# A nanobody on the surface of THEM4

The surface to picture is a strand running beside a helix, with an acidic spot partway along the helix and greasy side chains toward its far end. It belongs to the acyl-coenzyme A thioesterase THEM4, and our nanobody lay across it. Every structure and binding outcome you will meet here was computed, not measured.

The target sequence: MTAEFTVKPAHQGAPGLAHGGVLATALDETLGSLNWLLRTIAVTGRLETDFVRPVPVDTVLHLDARITAVHGRKIYSTATGRIGGPEGPVAVRADALFIEVKVDHFIENGRPAEIQAAMADPDQVKRARAFEVNP

The starting nanobody: QVQLQESGGGLVQAGGSLRLSCAASGRPGNATRAAWFRQTPGKEREFVAAILYIIWTTLYADSVKGRLTISRGNAKNTVSLQMNVLKPDDTAVYYCAAIPNRVLAERDYWGQGTQVTVSS

Structure prediction before any mutation:
């Protein structure tokens, strides 16, 4: 799976540069999207991020993300982010561990009324499997 | 209740372009993601593209990399898919989805679909 994260001025930490925490958020969302596209409910157990090069504001970060291993409820994933085009220099890397959980995890630890309202909607078309591993 | 309606499908020659649109009605404000999927007869729905509204991130399947662009539409509560350099293999029914969060997959909202046919 590929992704494009556009760095806006609101994303800066140091002047003119993307905030490291914002880059980590984009990586976590990109990697986590592999799980829900595979119909897997999972939460981030660990996110390891290497900041290799500065990412300027108004830059498009080109991400490639894949699942590397699945072991029981553990899902391991990796991403590489490039600047200066999709074949440009590496600016960030991430490795992630996701843990498969059941929806009850969010009922016990989240806001139950909002979860129950979302689950009660009768008009949902059942989600089909969207793709094989690594779309 | 959220209702989704796709539009902009049709017949186009290979190398041509189409712009699909998806309009949401009801209570779509909880959706943090919108996506396009496609389906050919006898196959499962295939992921095409998604937009993550909060983090300004777009996602693409490898098969459409560099040819398709997902974006917010011009009208309120719309999402668009700009499709360029179309190939016969892009022929499918295209569905939009509104995805409130990544943990409640059974709660995804789907449109009825729009046919895209690419002729050689």
């Amino acid at each position: 799976m590929t992704a494009e994260f556009t760095v806006k001025p609101a994303h800066q930490g140091a002047p003119g540069l993307a905030h490291g925490g914002v880059l980590a958020t984009a990586l976590d969302e990109t990697l986590g999207s592999l799980n829900w596209l595979l119909r897997t409910i999972a939460v981030t157990g660990r996110l390891e991020t290497d900041f290799v090069r500065p990412v300027p504001v108004d830059t498009v970060l080109h991400l490639d993300a894949r699942i590397t291993a699945v072991h029981g409820r553990k899902i391991y994933s990796t991403a590489t982010g490039r600047i200066g085009g999709p074949e440009g220099p590496v600016a960030v890397r991430a490795d992630a561990l996701f843990i498969e959980v059941k929806v009850d995890h969010f009922i016990e630890n989240g806001r139950p009324a909002e979860i129950q309202a979302a689950m009660a909607d009768p008009d949902q078309v059942k989600r089909a499997r969207a793709f094989e591993v690594n779309p | 209740q959220v209702q989704l309606q796709e539009s902009g499908g049709g017949l186009v020659q290979a190398g041509g372009s189409l712009r699909l649109s998806c309009a949401a009605s009801g209570r779509p404000g909880n959706a943090t993601r919108a996506a396009w999927f496609r389906q050919t007869p006898g196959k499962e729905r295939e992921f095409v593209a998604a937009i993550l509204y909060i983090i300004w991130t777009t996602l693409y399947a490898d098969s459409v990399k560099g040819r398709l662009t997902i974006s917010r539409g011009n009208a309120k509560n719309t999402v668009s898919l700009q499709m360029n350099v179309l190939k016969p293999d892009d022929t499918a029914v295209y569905y939009c989805a509104a995805i409130p969060n990544r943990v409640l997959a059974e709660r995804d909202y789907w449109g009825q679909g729009t046919q895209v046919t690419v002729s050689s």

Numbering runs sequentially along each chain, with no antibody scheme. The binder's CDR2 and neighboring framework paired with the target's N-terminal strand, binder Arg33 and Arg102 met the acidic spot at target Asp28 and Glu29, and CDR3 reached target Trp36, Ile41 and Phe106. Each mutant was made from the best nanobody so far, which I'll call the parent.

## CDR3 and the target's N-terminal strand

We began with glutamate 106 to proline and arginine 107 to tyrosine, which did essentially nothing to predicted binding. Both CDR3 residues had touched target Gln124, the glutamate only faintly, and neither replacement held a steady contact. That touch seemed dispensable, and the parent stayed.

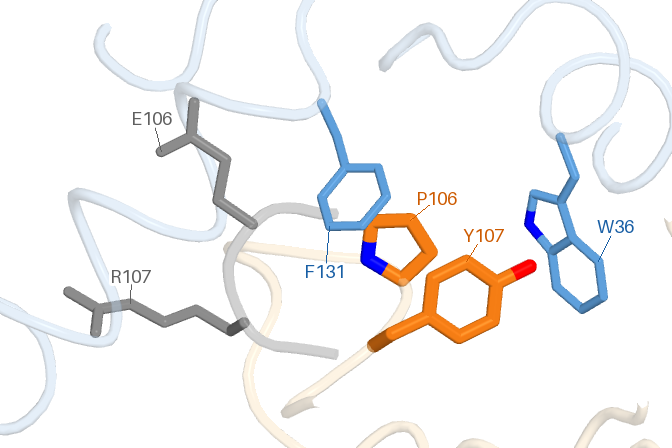
Glutamate 106 to proline and arginine 107 to tyrosine near target Trp36 and Phe131, with the old binder laid onto the new pose, old side chains gray, new ones orange and target residues blue. In every panel, a dashed line is a polar contact in that particular model; some don't hold up in repeat predictions, and the text doesn't count them.

With arginine 33 to lysine and leucine 59 to tyrosine, the target was predicted to find a far looser partner. Arg33, in CDR1, had made a salt bridge with target Glu29, while Leu59, in CDR2, had rested on target Met1 and Ala3. No reliable pose emerged, and this mutant alone couldn't tell us which mutation was responsible.

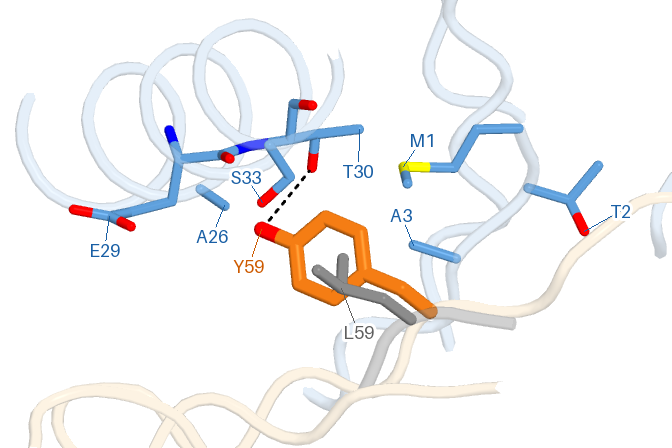
Leucine 59 to tyrosine among target Met1, Ala3, Glu29 and Thr30.

The mutant with leucine 59 to valine and valine 103 to isoleucine was modelled as about as good a binder as the parent, which stayed. Val59 still covered target Met1 and Ala3, so a smaller aliphatic group apparently sufficed. The pose shifted, and binder Ile103 only grazed target Ile41 and Ile115, where the valine had packed against Ile41 and Phe106.

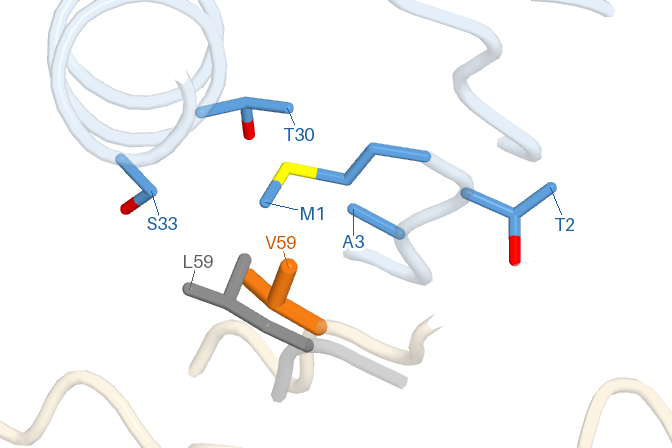
Leucine 59 to valine beside target Met1, Thr2 and Ala3.

What leucine 59 to phenylalanine with glutamate 106 to glutamine did was reduce predicted binding. The mutant could not be placed with confidence. Since Glu106 had hardly touched the target, I'd suspect the ring was too bulky beside target Met1 and Ala3, though the pair wasn't separated.

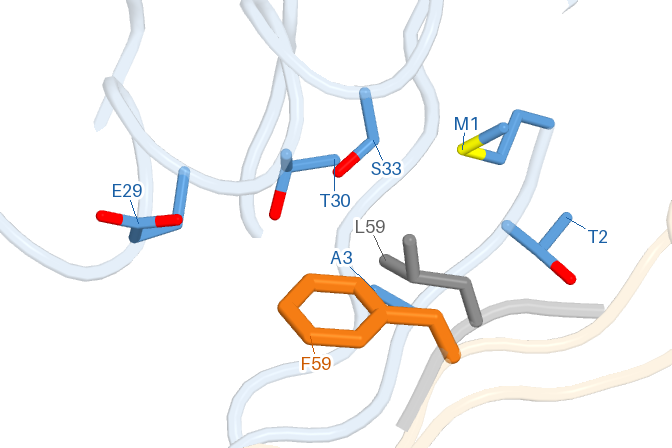
Leucine 59 to phenylalanine near target Met1, Ala3 and Thr30.

Isoleucine 99 to tyrosine with alanine 105 to isoleucine gave the target an essentially unchanged partner in the prediction. In CDR3, Tyr99 leaned on target Trp36 just as the isoleucine had, and Ile105 merely brushed target Ile41, Arg127 and Ala128. The extra bulk bought little, and the parent stood.

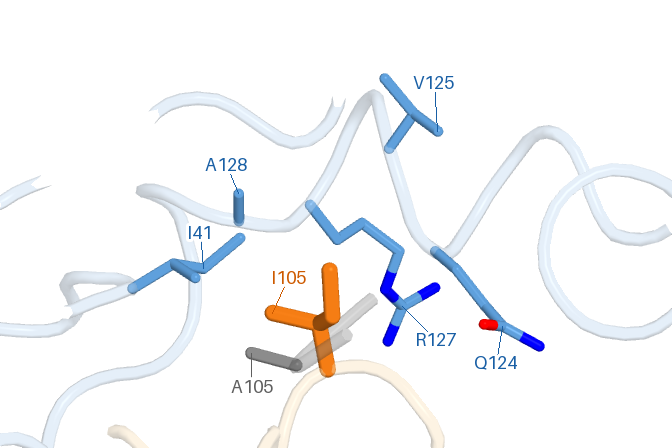
Alanine 105 to isoleucine near target Ile41, Arg127 and Ala128.

Leucine 59 to tyrosine, on its own, made a far worse predicted binder than the parent. Again there was no trustworthy pose. So the tyrosine was enough to account for the earlier result with Lys33, perhaps because its ring didn't fit where leucine met target Met1 and Ala3.

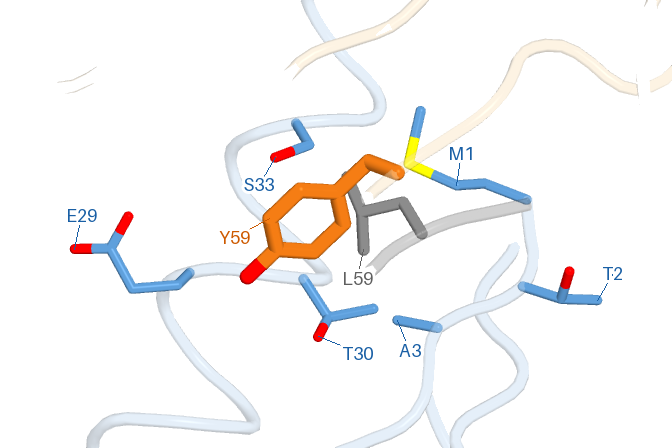
Leucine 59 to tyrosine near target Met1, Thr2, Ala3 and Ser33.

Leucine 59 to arginine with valine 103 to isoleucine sharply reduced predicted binding, leaving no credible pose. We had already seen Ile103 tolerated alongside Val59, so suspicion fell on the arginine, a long, charged side chain in a nonpolar spot.

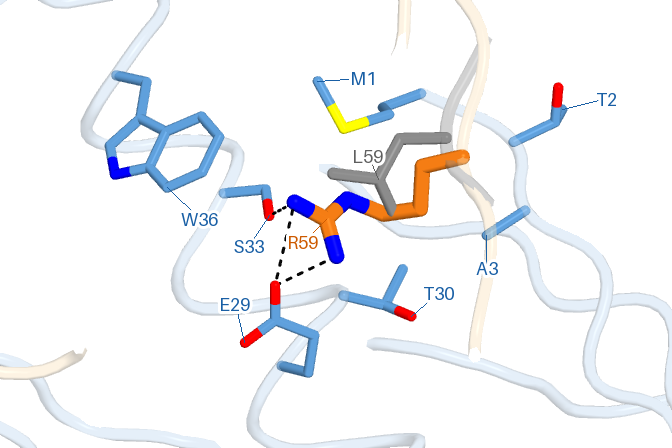
Leucine 59 to arginine amid target Met1, Ala3, Glu29 and Trp36.

## CDR2 between strand and helix

With leucine 52 to isoleucine and threonine 58 to leucine, the target was predicted to find a tighter partner. Leu58 kept the backbone hydrogen bond to target Glu4 but gave up the threonine's side-chain bond, and Ile52 touched target Glu29 more lightly than leucine had. Those contacts don't explain the gain. Both mutations went into the new parent.

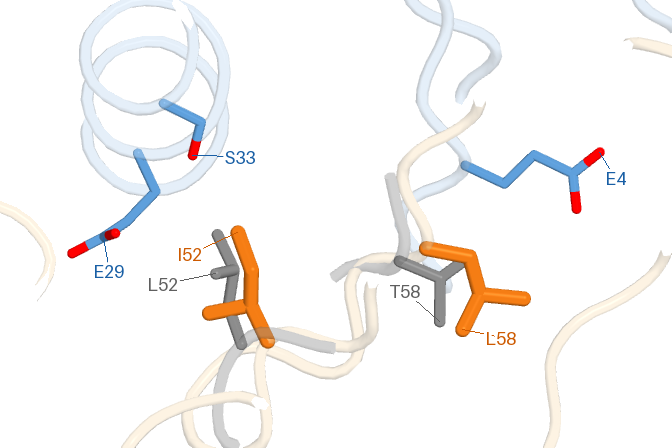
Threonine 58 to leucine and leucine 52 to isoleucine with target Glu4, Glu29 and Ser33.

Threonine 57 to isoleucine gave a better modelled binder than that parent, and was carried forward. The threonine had only skimmed the target. Isoleucine settled against target Phe5, Ala26 and Glu29, and binder Ile54 now reached Glu29 too. A larger, nonpolar side chain probably filled the space between strand and helix more fully.

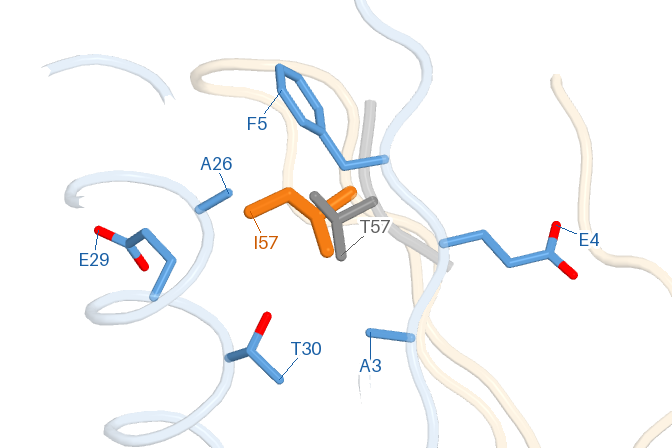
Threonine 57 to isoleucine against target Phe5, Ala26 and Glu29.

What isoleucine 55 to leucine with arginine 107 to aspartate did was improve predicted binding, and this mutant became the parent. Leu55 kept target Phe5, Thr25 and Ala26 and added His11 and Val22. Asp107 made no lasting contact, giving up the arginine's salt bridge with target Asp121. Leucine, branching farther from the backbone, may have reached deeper, but neither mutation was tried alone.

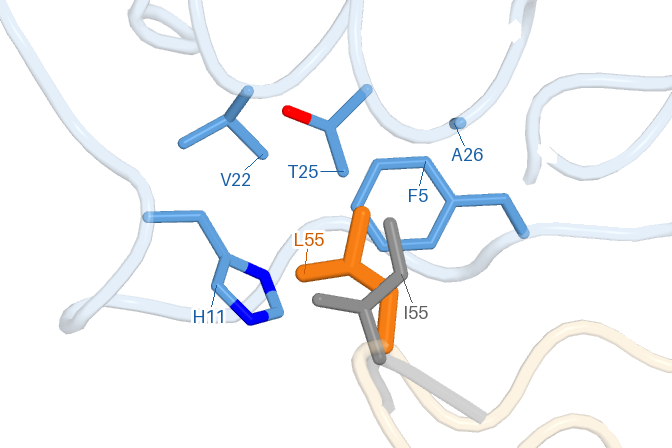
Isoleucine 55 to leucine among target Phe5, His11, Val22, Thr25 and Ala26.

## CDR3 and the acidic spot

Asparagine 101 to isoleucine with arginine 102 to leucine offered the target a looser partner, as computed. Arg102 had made salt bridges with target Asp28 and Glu29 and lain against Gly32 and Trp36. Leucine, having no charge, could not replace those bridges, and in a shifted pose both new residues just grazed the region around target Gln124. The parent stayed.

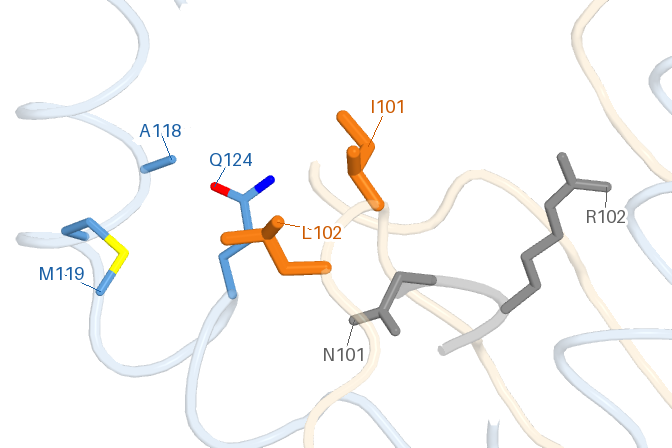
Arginine 102 to leucine and asparagine 101 to isoleucine near target Ala118, Met119 and Gln124, with the old binder laid onto the new pose.

Asparagine 101 to isoleucine alone was also a worse predicted binder than the parent. Neither residue touched the target steadily, yet the pose moved and binder Arg102 lost target Trp36. Perhaps the asparagine helped shape the loop. Either way, we couldn't pin the previous loss on Leu102 alone.

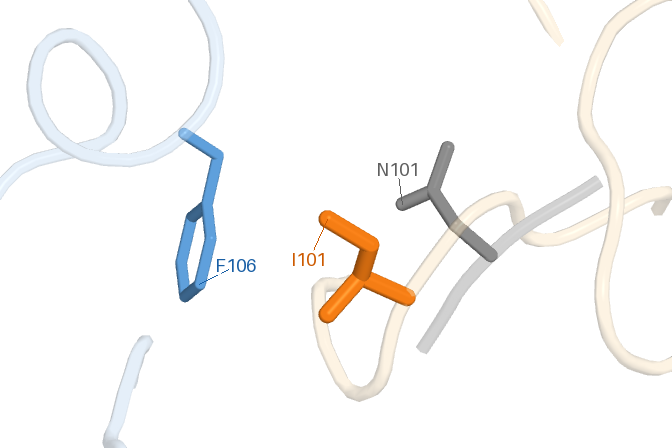
Asparagine 101 to isoleucine, shown with target Phe106.

Aspartate 108 to tyrosine did essentially nothing to predicted binding and was not kept. The aspartate had no steady partner, and the ring barely reached target Trp36. As the pose shifted, binder Arg102 gained target Ile41 but lost its salt bridge with Glu29, so gains and losses may have cancelled.

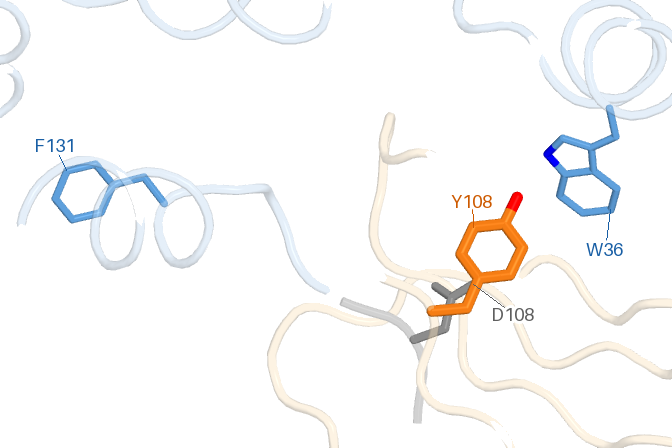
Aspartate 108 to tyrosine near target Trp36 and Phe131.

## The patch around target Phe5 and Ala3

With leucine 55 to histidine and valine 103 to phenylalanine, the target was expected to find a looser partner. Binder Phe103 kept the valine's contacts with target Ile41 and Phe106. His55, in a shifted pose, touched only target Thr25 and Glu29. That retreat of a polar ring from the Phe5 pocket looked the likelier cause.

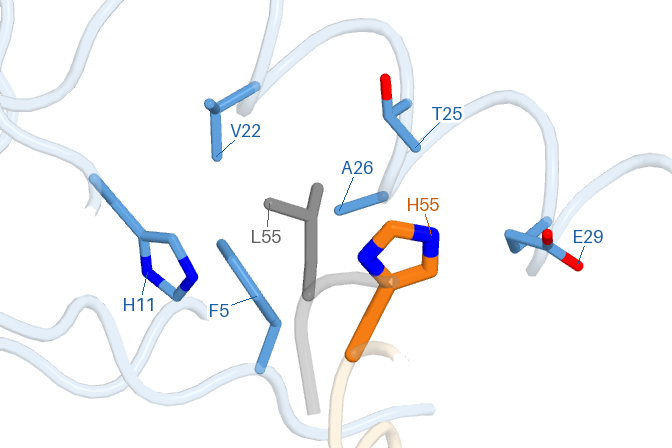
Leucine 55 to histidine near target Phe5, His11, Thr25 and Glu29.

Leucine 59 to arginine, now by itself, was a far worse computed binder than the parent. No dependable pose replaced the packing on target Met1 and Ala3. This supported our earlier suspicion that the site had little room for a long, charged group.

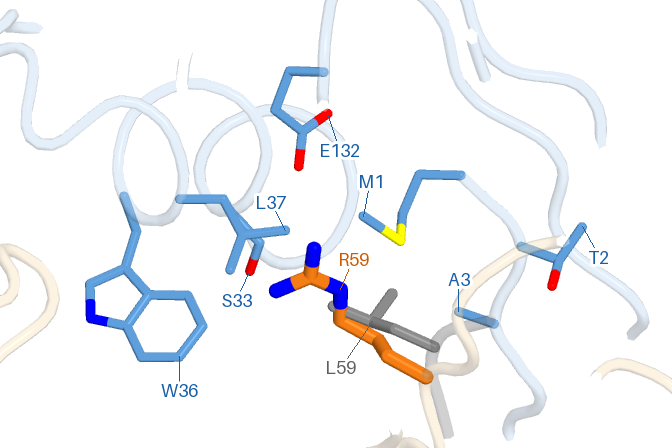
Leucine 59 to arginine near target Met1, Ala3, Ser33 and Trp36.

What leucine 55 to glutamate did was cut predicted binding drastically. The pose shifted, and Glu55 lost target Phe5, His11, Val22 and Ala26, ending up against Thr25 and close to the like charge of Glu29. Lost nonpolar packing and repulsion probably both contributed.

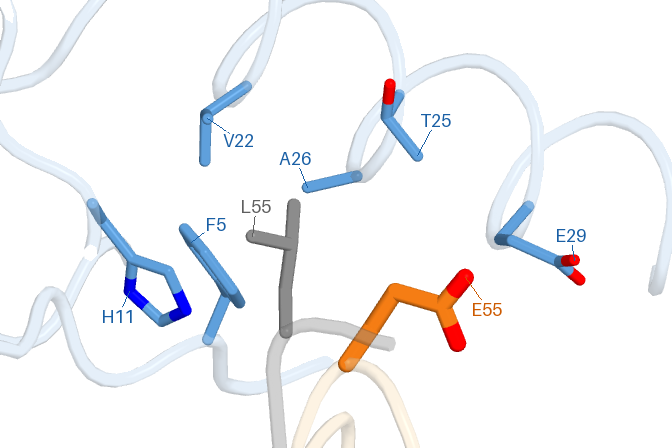
Leucine 55 to glutamate near target Phe5, Thr25 and Glu29.

Arginine 33 to lysine with isoleucine 57 to tyrosine presented a far looser partner in the prediction, with no convincing pose. Arg33 had engaged target Glu29, Ser33 and Trp36, and Ile57 had fitted against Phe5, Ala26 and Glu29. Lysine might have missed the arginine's hydrogen bonding, or tyrosine might have crowded the gap. We couldn't tell which.

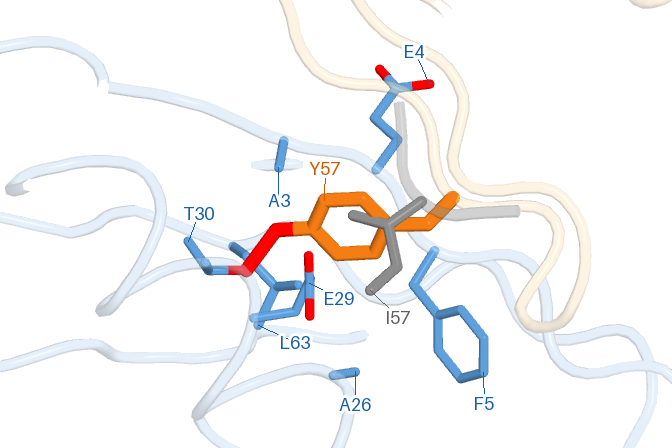
Isoleucine 57 to tyrosine among target Phe5, Ala26, Glu29 and Thr30.

The mutant with leucine 55 to tryptophan and arginine 102 to asparagine was a worse modelled binder than the parent. The pose shifted, and Trp55 touched only target Thr25 and Glu29, seemingly too large for the pocket. Asn102 held none of the arginine's contacts, including those with target Asp28 and Glu29. Either loss could have mattered.

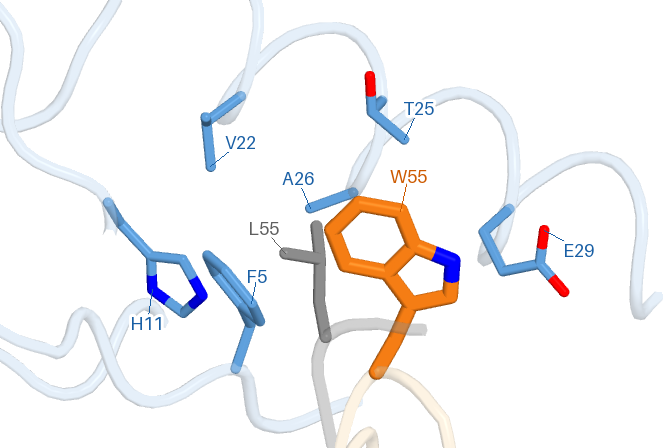
Leucine 55 to tryptophan near target Phe5, Val22, Thr25 and Glu29.

## What the surface asks for

The best design carried leucine 52 to isoleucine, isoleucine 55 to leucine, threonine 57 to isoleucine, threonine 58 to leucine and arginine 107 to aspartate. It was predicted to bind far better than the start, with a confidently modelled interface.

Its sequence: QVQLQESGGGLVQAGGSLRLSCAASGRPGNATRAAWFRQTPGKEREFVAAIIYILWILLYADSVKGRLTISRGNAKNTVSLQMNVLKPDDTAVYYCAAIPNRVLAEDDYWGQGTQVTVSS

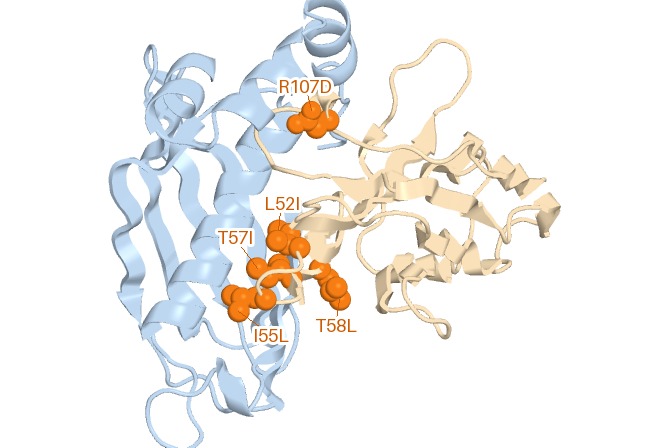
The final complex, with the target pale blue, the binder pale orange and side chains that differ from the start as orange spheres.

So what should you take away? The predictions favored medium-sized aliphatic side chains in CDR2: leucine at 55 in the pocket by target Phe5, His11 and Val22, isoleucine at 57 between strand and helix, and leucine or valine at 59 over target Met1 and Ala3. Binder residues 58 and 60 held the target's strand through their backbones.

The best design also kept Arg33 and Arg102 facing the target's acidic spot, although neither was mutated alone. Binder Phe37, Phe47 and Ile99 covered target Trp36, and binder Val103 covered target Ile41 and Phe106. Asn101 was worth keeping despite having no steady contact, whereas binder positions 105 to 108 seemed forgiving.

Above all, the predictions argued against rings or arginine at 59 and an acid at 55, and less directly against rings at 55. On this surface, they favored a close nonpolar fit over sheer size.